The target was an HTH merR-type domain-containing protein from Chloroflexota.

Target sequence: MAKPQSSSAPIAQPSSSSNRISGVYVISVAARLVDMHPQTLRKYDKEGLVRPQRSEGSRRLYSDSDVERLRVIRRLADELGLNLNGVSLVLDLVRSLTDIVSLLESSPEVSDTRAARVAADELRQILSYVGAD

Starting minibinder sequence: SEEEFEEEFEEFEDEMVELLRRGKFEELIRFIIEHAKSKEQAIFYLYDAMDAVDDDDIDYEELERMLEEMWRRR

Predicted starting complex, target first:
């Protein structure tokens, strides 16, 4: 039987096999995990870059996937020097490329072709340049 | 236990939220400092309370500066 997560702050400990669609981190913890100020996280929520779930008490609850998205944003801002508009553009492109890869891989009639496999591989390589794979 | 921690934190947070909603900023910061074991924990409590209220009219940087000053003087 798995241990309860009684030693953690008010967030549940993630597991590698669990479905994590609810929030797991309050804003101060999420901010510390990604080395950002909590006000930056609030700004990203208001501008639609990262929209965490809300608790009954209105607190922002960031999931593991929200934290990973914040890490990508930090990398784009710090390593590529992108301003917020640039970060937003790259995140939109990443989403579009990811959707295309998913399409190429989801249809057996398409995914079995050499062209589809090569295209998906090339797109995954592009995604890896920004750590979005 | 995790359930006991969550219940105690909710009661503590409810008082912080009440003080914050009433605009009693110095009283809020004193309450936080009385319960925090370090400045880092005090700042952590402050941001959780401010996020629970989520009021754009509150100057978050000013409250953080007040907390740091009052922590230093404690």

All structures were predicted, and every effect on binding is a judgement from how a model rated the interface, with nothing measured.

Round 1 applied D51V to the starting design, which served as the first template. Asp51, in the binder's third helix, lay against target Ile27 and Arg60, forming a salt bridge with the arginine and a hydrogen bond to its backbone. The variant ranked far lower and was discarded. The model could not place it on the target with confidence. A valine side chain can neither pair with a positive charge nor accept a hydrogen bond, so the loss of this polar anchor was the likely cause.

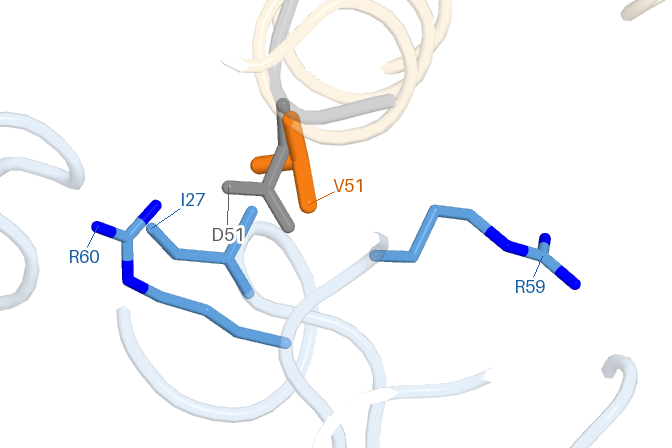
D51V with target Ile27, Arg59 and Arg60, the variant overlaid on the template's pose; in the close-ups the old side chain is gray, the new one orange and target residues blue. Throughout, dashed lines are the polar contacts of just the one model drawn; the text goes by what most predictions agree on, which may be fewer bonds.

Round 2 tested E2V near the start of the binder's first helix, where Glu2 only grazed target Ala9. This design ranked higher and became the template. Val2 rested against target Val29, the pose shifted, and binder Glu40 gained a salt bridge with target Arg32. A small nonpolar side chain probably suited the greasy surface of Val29 better than a carboxylate, although the new ion pair may also have contributed.

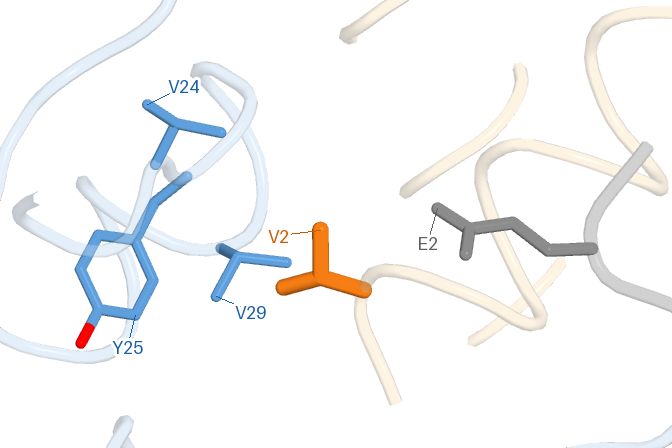
E2V with target Val24, Tyr25 and Val29, the previous binder overlaid on the new pose.

In round 3, E10Q removed a charge from the first helix at a position with no lasting target contact. The result ranked far below the template and was dropped. Gln10 made no stable contact either, yet the pose shifted. The contacts did not explain so large an effect from so mild a substitution.

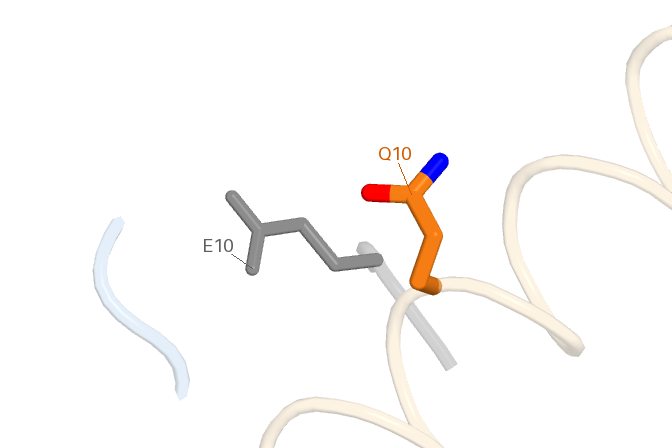
E10Q, the previous binder overlaid on the new pose, with no target residue near enough to draw.

Round 4 reversed a charge in the same helix with E7R. Glu7 had no regular partner on the target. The ranking fell steeply, and the template was retained. Arg7 likewise found no partner, while the binder settled in a somewhat altered position. No interaction at the substituted site accounted for the fall.

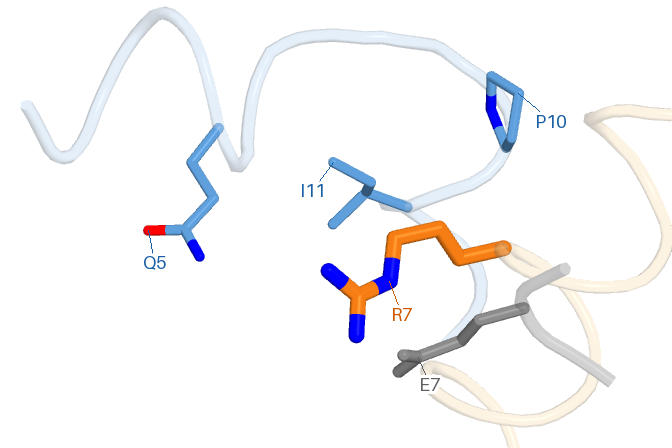
E7R with target Gln5, Pro10 and Ile11, the previous binder overlaid on the new pose.

Round 5 combined F12D+D56N. Binder Phe12, in the first helix, had no consistent contact with the target, whereas Asp56, in the loop after the third helix, formed salt bridges with target Arg42 and Lys46. The pair ranked far lower and was not kept. No reliable binding pose emerged. Asparagine would give up the charge behind both salt bridges, and an aspartate in place of Phe12 could disturb the binder's own hydrophobic packing, but the two effects could not be separated.

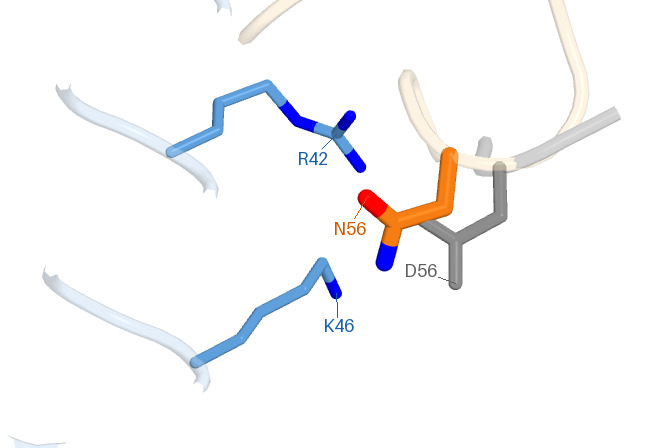
D56N with target Arg42 and Lys46, the variant overlaid on the template's pose.

Round 6 introduced Y47F in the third helix, where the template's Tyr47 leaned on target Pro38. It ranked lower, leaving the template unchanged. Phe47 lay against target His37, Pro38 and Gln39, so a broader contact did not bring a better prediction. The hydroxyl may have had some value beside these partly polar residues, as it had hydrogen-bonded to His37 in the starting design, but that bond was not evident in the template.

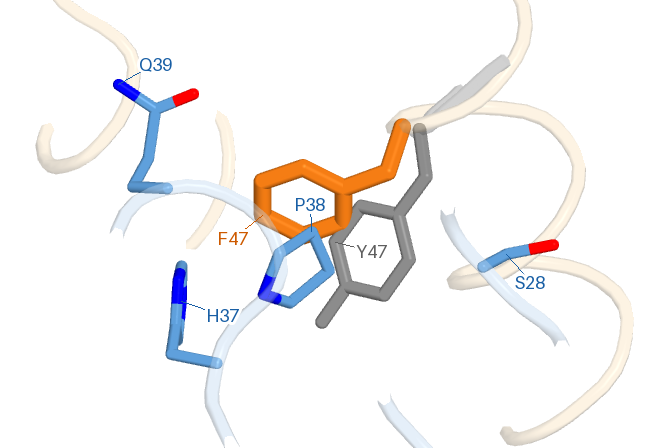
Y47F with target Ser28, His37, Pro38 and Gln39.

Round 7 made the loop substitution D54Y. Binder Asp54 formed salt bridges with three target arginines, Arg42, Arg54 and Arg60. A much lower ranking followed, and the substitution was rejected. Tyr54 merely brushed target Ser58. In the shifted pose binder Phe44 reached target Pro38, but binder Ala52 left target Arg59 and binder Tyr60 left target Gln39. A bulky neutral ring was evidently a poor replacement for a compact negative charge amid the arginines.

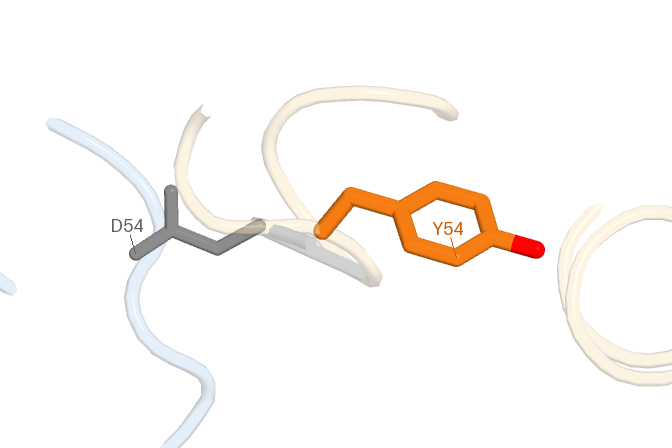
D54Y, the previous binder overlaid on the new pose, with no target residue near enough to draw.

Round 8 paired Y47F+Y60W. Binder Tyr47 touched target Pro38, and binder Tyr60, in the fourth helix, lay along target Gln39 and Arg42. Together they ranked higher, and both were carried into the new template. The pose shifted, with Phe47 against target Ser28, His37 and Pro38, and Trp60 against target Pro38, Gln39 and Arg42. Because Y47F alone had ranked lower on the same template, adding the tryptophan made the difference, plausibly because its larger ring covered more of this target helix. Y60W was not tested alone, so it remained unclear whether it needed Phe47.

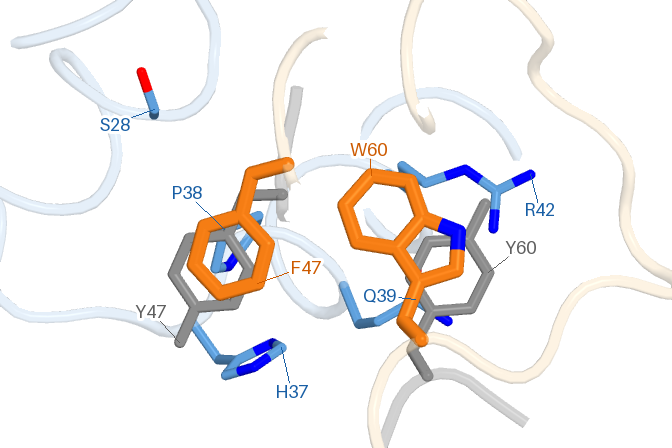
Y47F+Y60W with target Ser28, His37, Pro38, Gln39 and Arg42.

In round 9, D48E lengthened an acidic side chain in the third helix by one methylene. Asp48 touched target Val26 and hydrogen-bonded to both the side chain and the backbone of target Ser28. The variant outranked the template and replaced it. Glu48 preserved these interactions, packed against Ser28 as well, and added a salt bridge to target Arg59. The extra reach probably let one carboxylate serve both Ser28 and Arg59. The pose also adjusted: binder Phe44 exchanged target Arg32 for Val26, Phe47 gained target Gln39, and binder Trp60 moved from target Pro38 and Arg42 to His37.

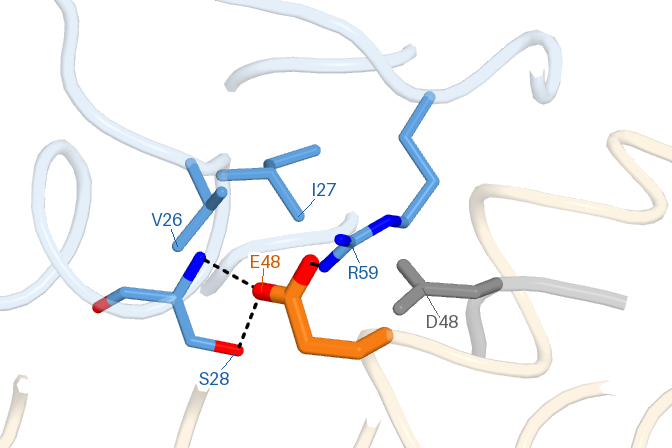
D48E with target Val26, Ile27, Ser28 and Arg59.

Round 10 replaced two binder glutamates with nonpolar residues, E13V+E48L. Glu13, in the first helix, formed a salt bridge with target Arg59, and Glu48 engaged the same arginine along with target Val26 and Ser28. This combination ranked far lower and was set aside. The binder adopted a different pose in which neither Val13 nor Leu48 held a contact. Removing two charge partners of Arg59 and the hydrogen bonds to Ser28 was the probable reason, though this round could not apportion the loss.

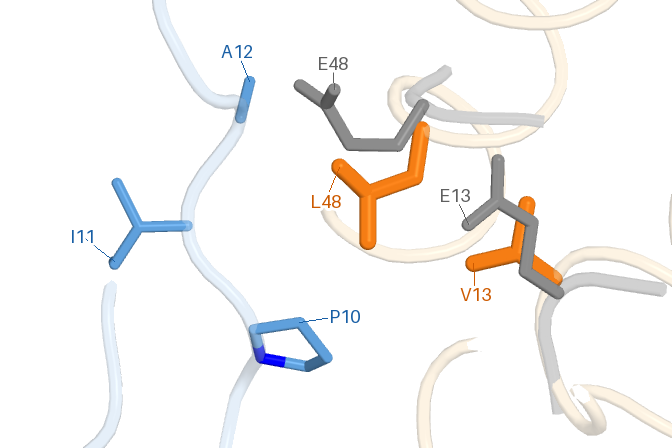
E13V+E48L with target Pro10, Ile11 and Ala12, the previous binder overlaid on the new pose.

Round 11 examined F9Q in the first helix, where the ring of Phe9 lay against target Arg59. The design ranked below the template, which stayed in place. Gln9 made no persistent contact. As the pose shifted, binder Glu6 lost its salt bridge to Arg59 and Glu48 its hydrogen bond to the Ser28 backbone. New contacts, including a salt bridge from binder Asp54 to target Lys46, did not compensate. Aromatic rings pack well against arginine, and this one may have held Arg59 within reach of the surrounding acids.

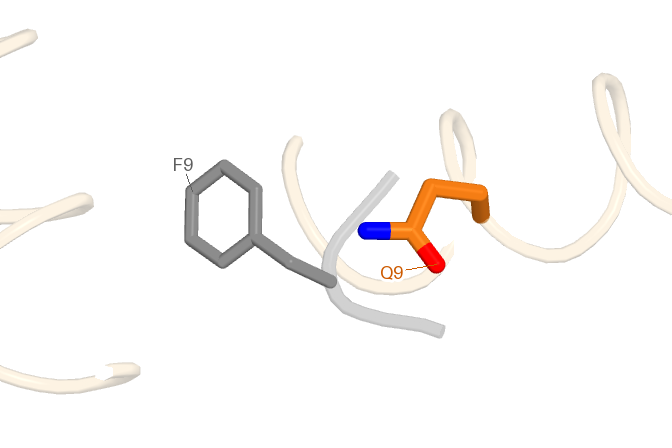
F9Q, the previous binder overlaid on the new pose, with no target residue near enough to draw.

Round 12 tried E48F, replacing the glutamate that touched target Val26, hydrogen-bonded to Ser28 and paired with Arg59. It ranked lower and was not adopted. Phe48 packed against Val26 and Arg59 and made a backbone hydrogen bond with the latter, but the bonds to Ser28 and the salt bridge were gone. Binder Glu6 and Phe9 also lost Arg59 in the shifted pose. The ring seemed to occupy the site reasonably well without making up for the carboxylate's polar interactions.

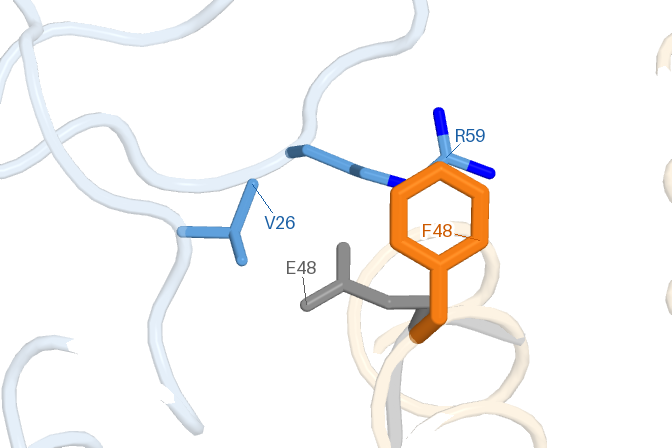
E48F with target Val26 and Arg59, the previous binder overlaid on the new pose.

Round 13 combined E7R+E34A, in the binder's first and second helices. Neither glutamate had a sustained contact with the target. The ranking was essentially unchanged, so the template was kept. Arg7 and Ala34 also stayed out of the interface, consistent with positions that contributed little to predicted binding in this pose.

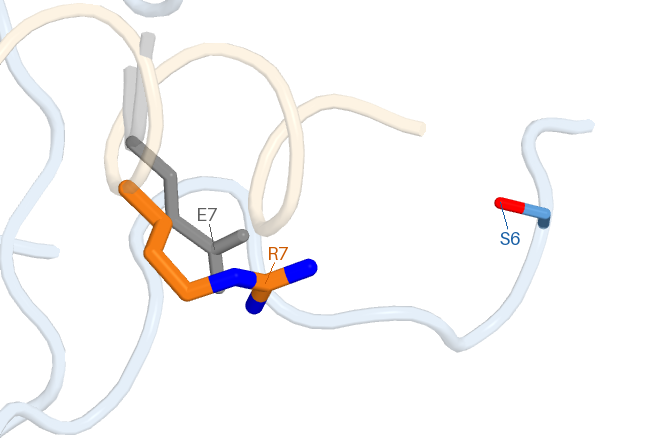
E7R with target Ser6.

Round 14 applied E7R alone to the current template, in which Glu7 still lacked a target partner. The two designs ranked about level, and the substitution was not retained. Arg7 remained unengaged, with only some rearranged packing around binder Phe44, Phe47, Glu48 and Trp60. The same substitution had ranked far lower in round 4, so its effect depended on the template. The intervening substitutions may have made the pose less sensitive to peripheral changes.

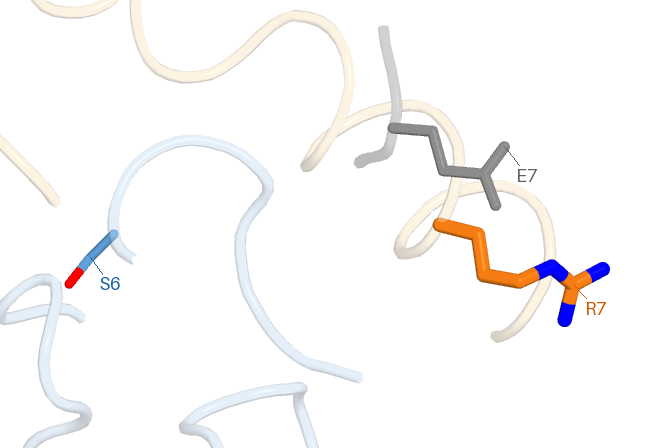
E7R with target Ser6.

In round 15, M70R altered a fourth-helix residue that had no steady hold on the target. It ranked neither appreciably higher nor lower, and the template stood. Arg70 made no lasting contact, and the only addition was packing between binder Glu48 and target Arg59. The position was probably too far from the interface for the charge to matter.

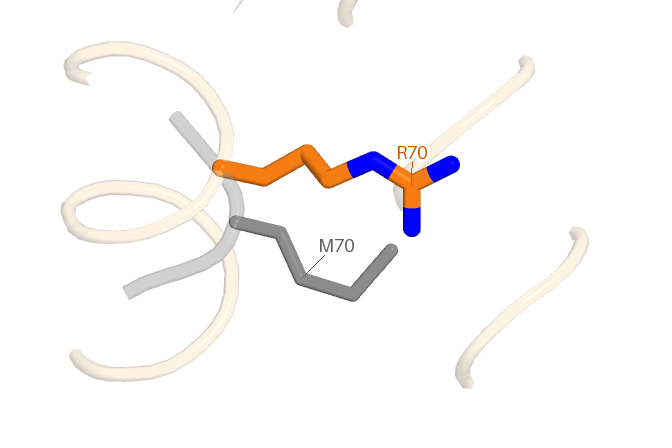
M70R, with no target residue near enough to draw.

Round 16 tested E48L by itself, removing the glutamate that linked target Val26, Ser28 and Arg59. The variant ranked far lower and was discarded. The binder took up a different pose, with Leu48 out of regular contact. This substitution alone was thus enough to produce a fall like that of round 10, leaving the cost of E13V unknown. Leucine lacks the carboxylate of Asp and Glu, and perhaps fared worse than Phe because it also offers no flat face to the arginine.

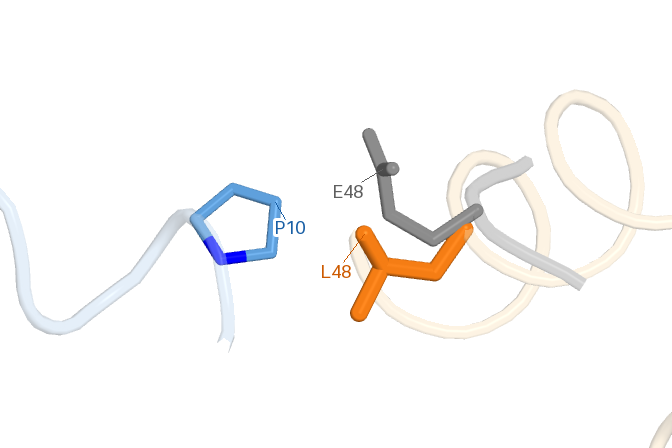
E48L with target Pro10, the previous binder overlaid on the new pose.

The best design overall was the template from round 9, carrying E2V+Y47F+D48E+Y60W. It ranked far higher than the starting design, and its interface was predicted with confidence.

Final minibinder sequence: SVEEFEEEFEEFEDEMVELLRRGKFEELIRFIIEHAKSKEQAIFYLFEAMDAVDDDDIDWEELERMLEEMWRRR

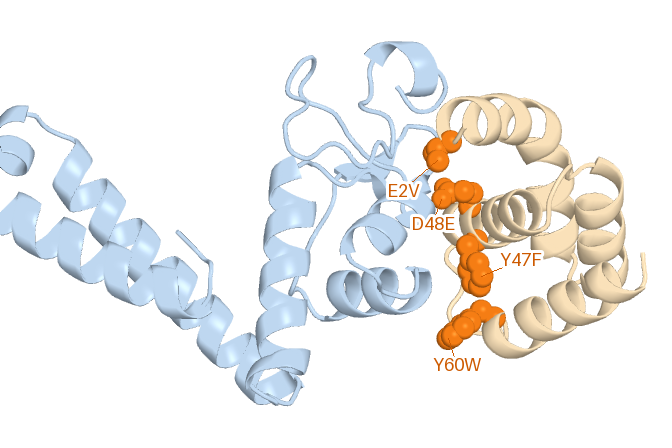
The whole final complex, with the target pale blue, the binder pale orange and the side chains that differ from the start as orange spheres.

Overall, the predictions favored a binder that met the target's basic surface with well-placed carboxylates. Binder Asp51 anchored target Arg60, binder Asp54 sat among target Arg42, Arg54 and Arg60, and binder Asp56 paired with target Arg42 and Lys46, although Asp56 was never tested alone. Binder position 48 called for an acid, preferably Glu, which hydrogen-bonded to target Ser28 while reaching Arg59. That arginine also paired with binder Glu6 and Glu13, and an aromatic ring at binder position 9 was preferred to glutamine beside it.

Around this charged centre, the predictions favored a small hydrophobic residue at binder position 2, against target Ala12 and Val29, and the combination of binder Phe47 and Trp60 over the target's His37 to Gln39 stretch. Binder Phe44, on target Val26 and Ser28, and Glu64, hydrogen-bonded to target His37, completed the interface but were not varied. The changes to avoid were nonpolar or aromatic replacements for the acids at binder positions 48, 51 and 54, and Y47F without the accompanying tryptophan. Substitutions at positions out of contact with the target brought no predicted gain and were sometimes costly.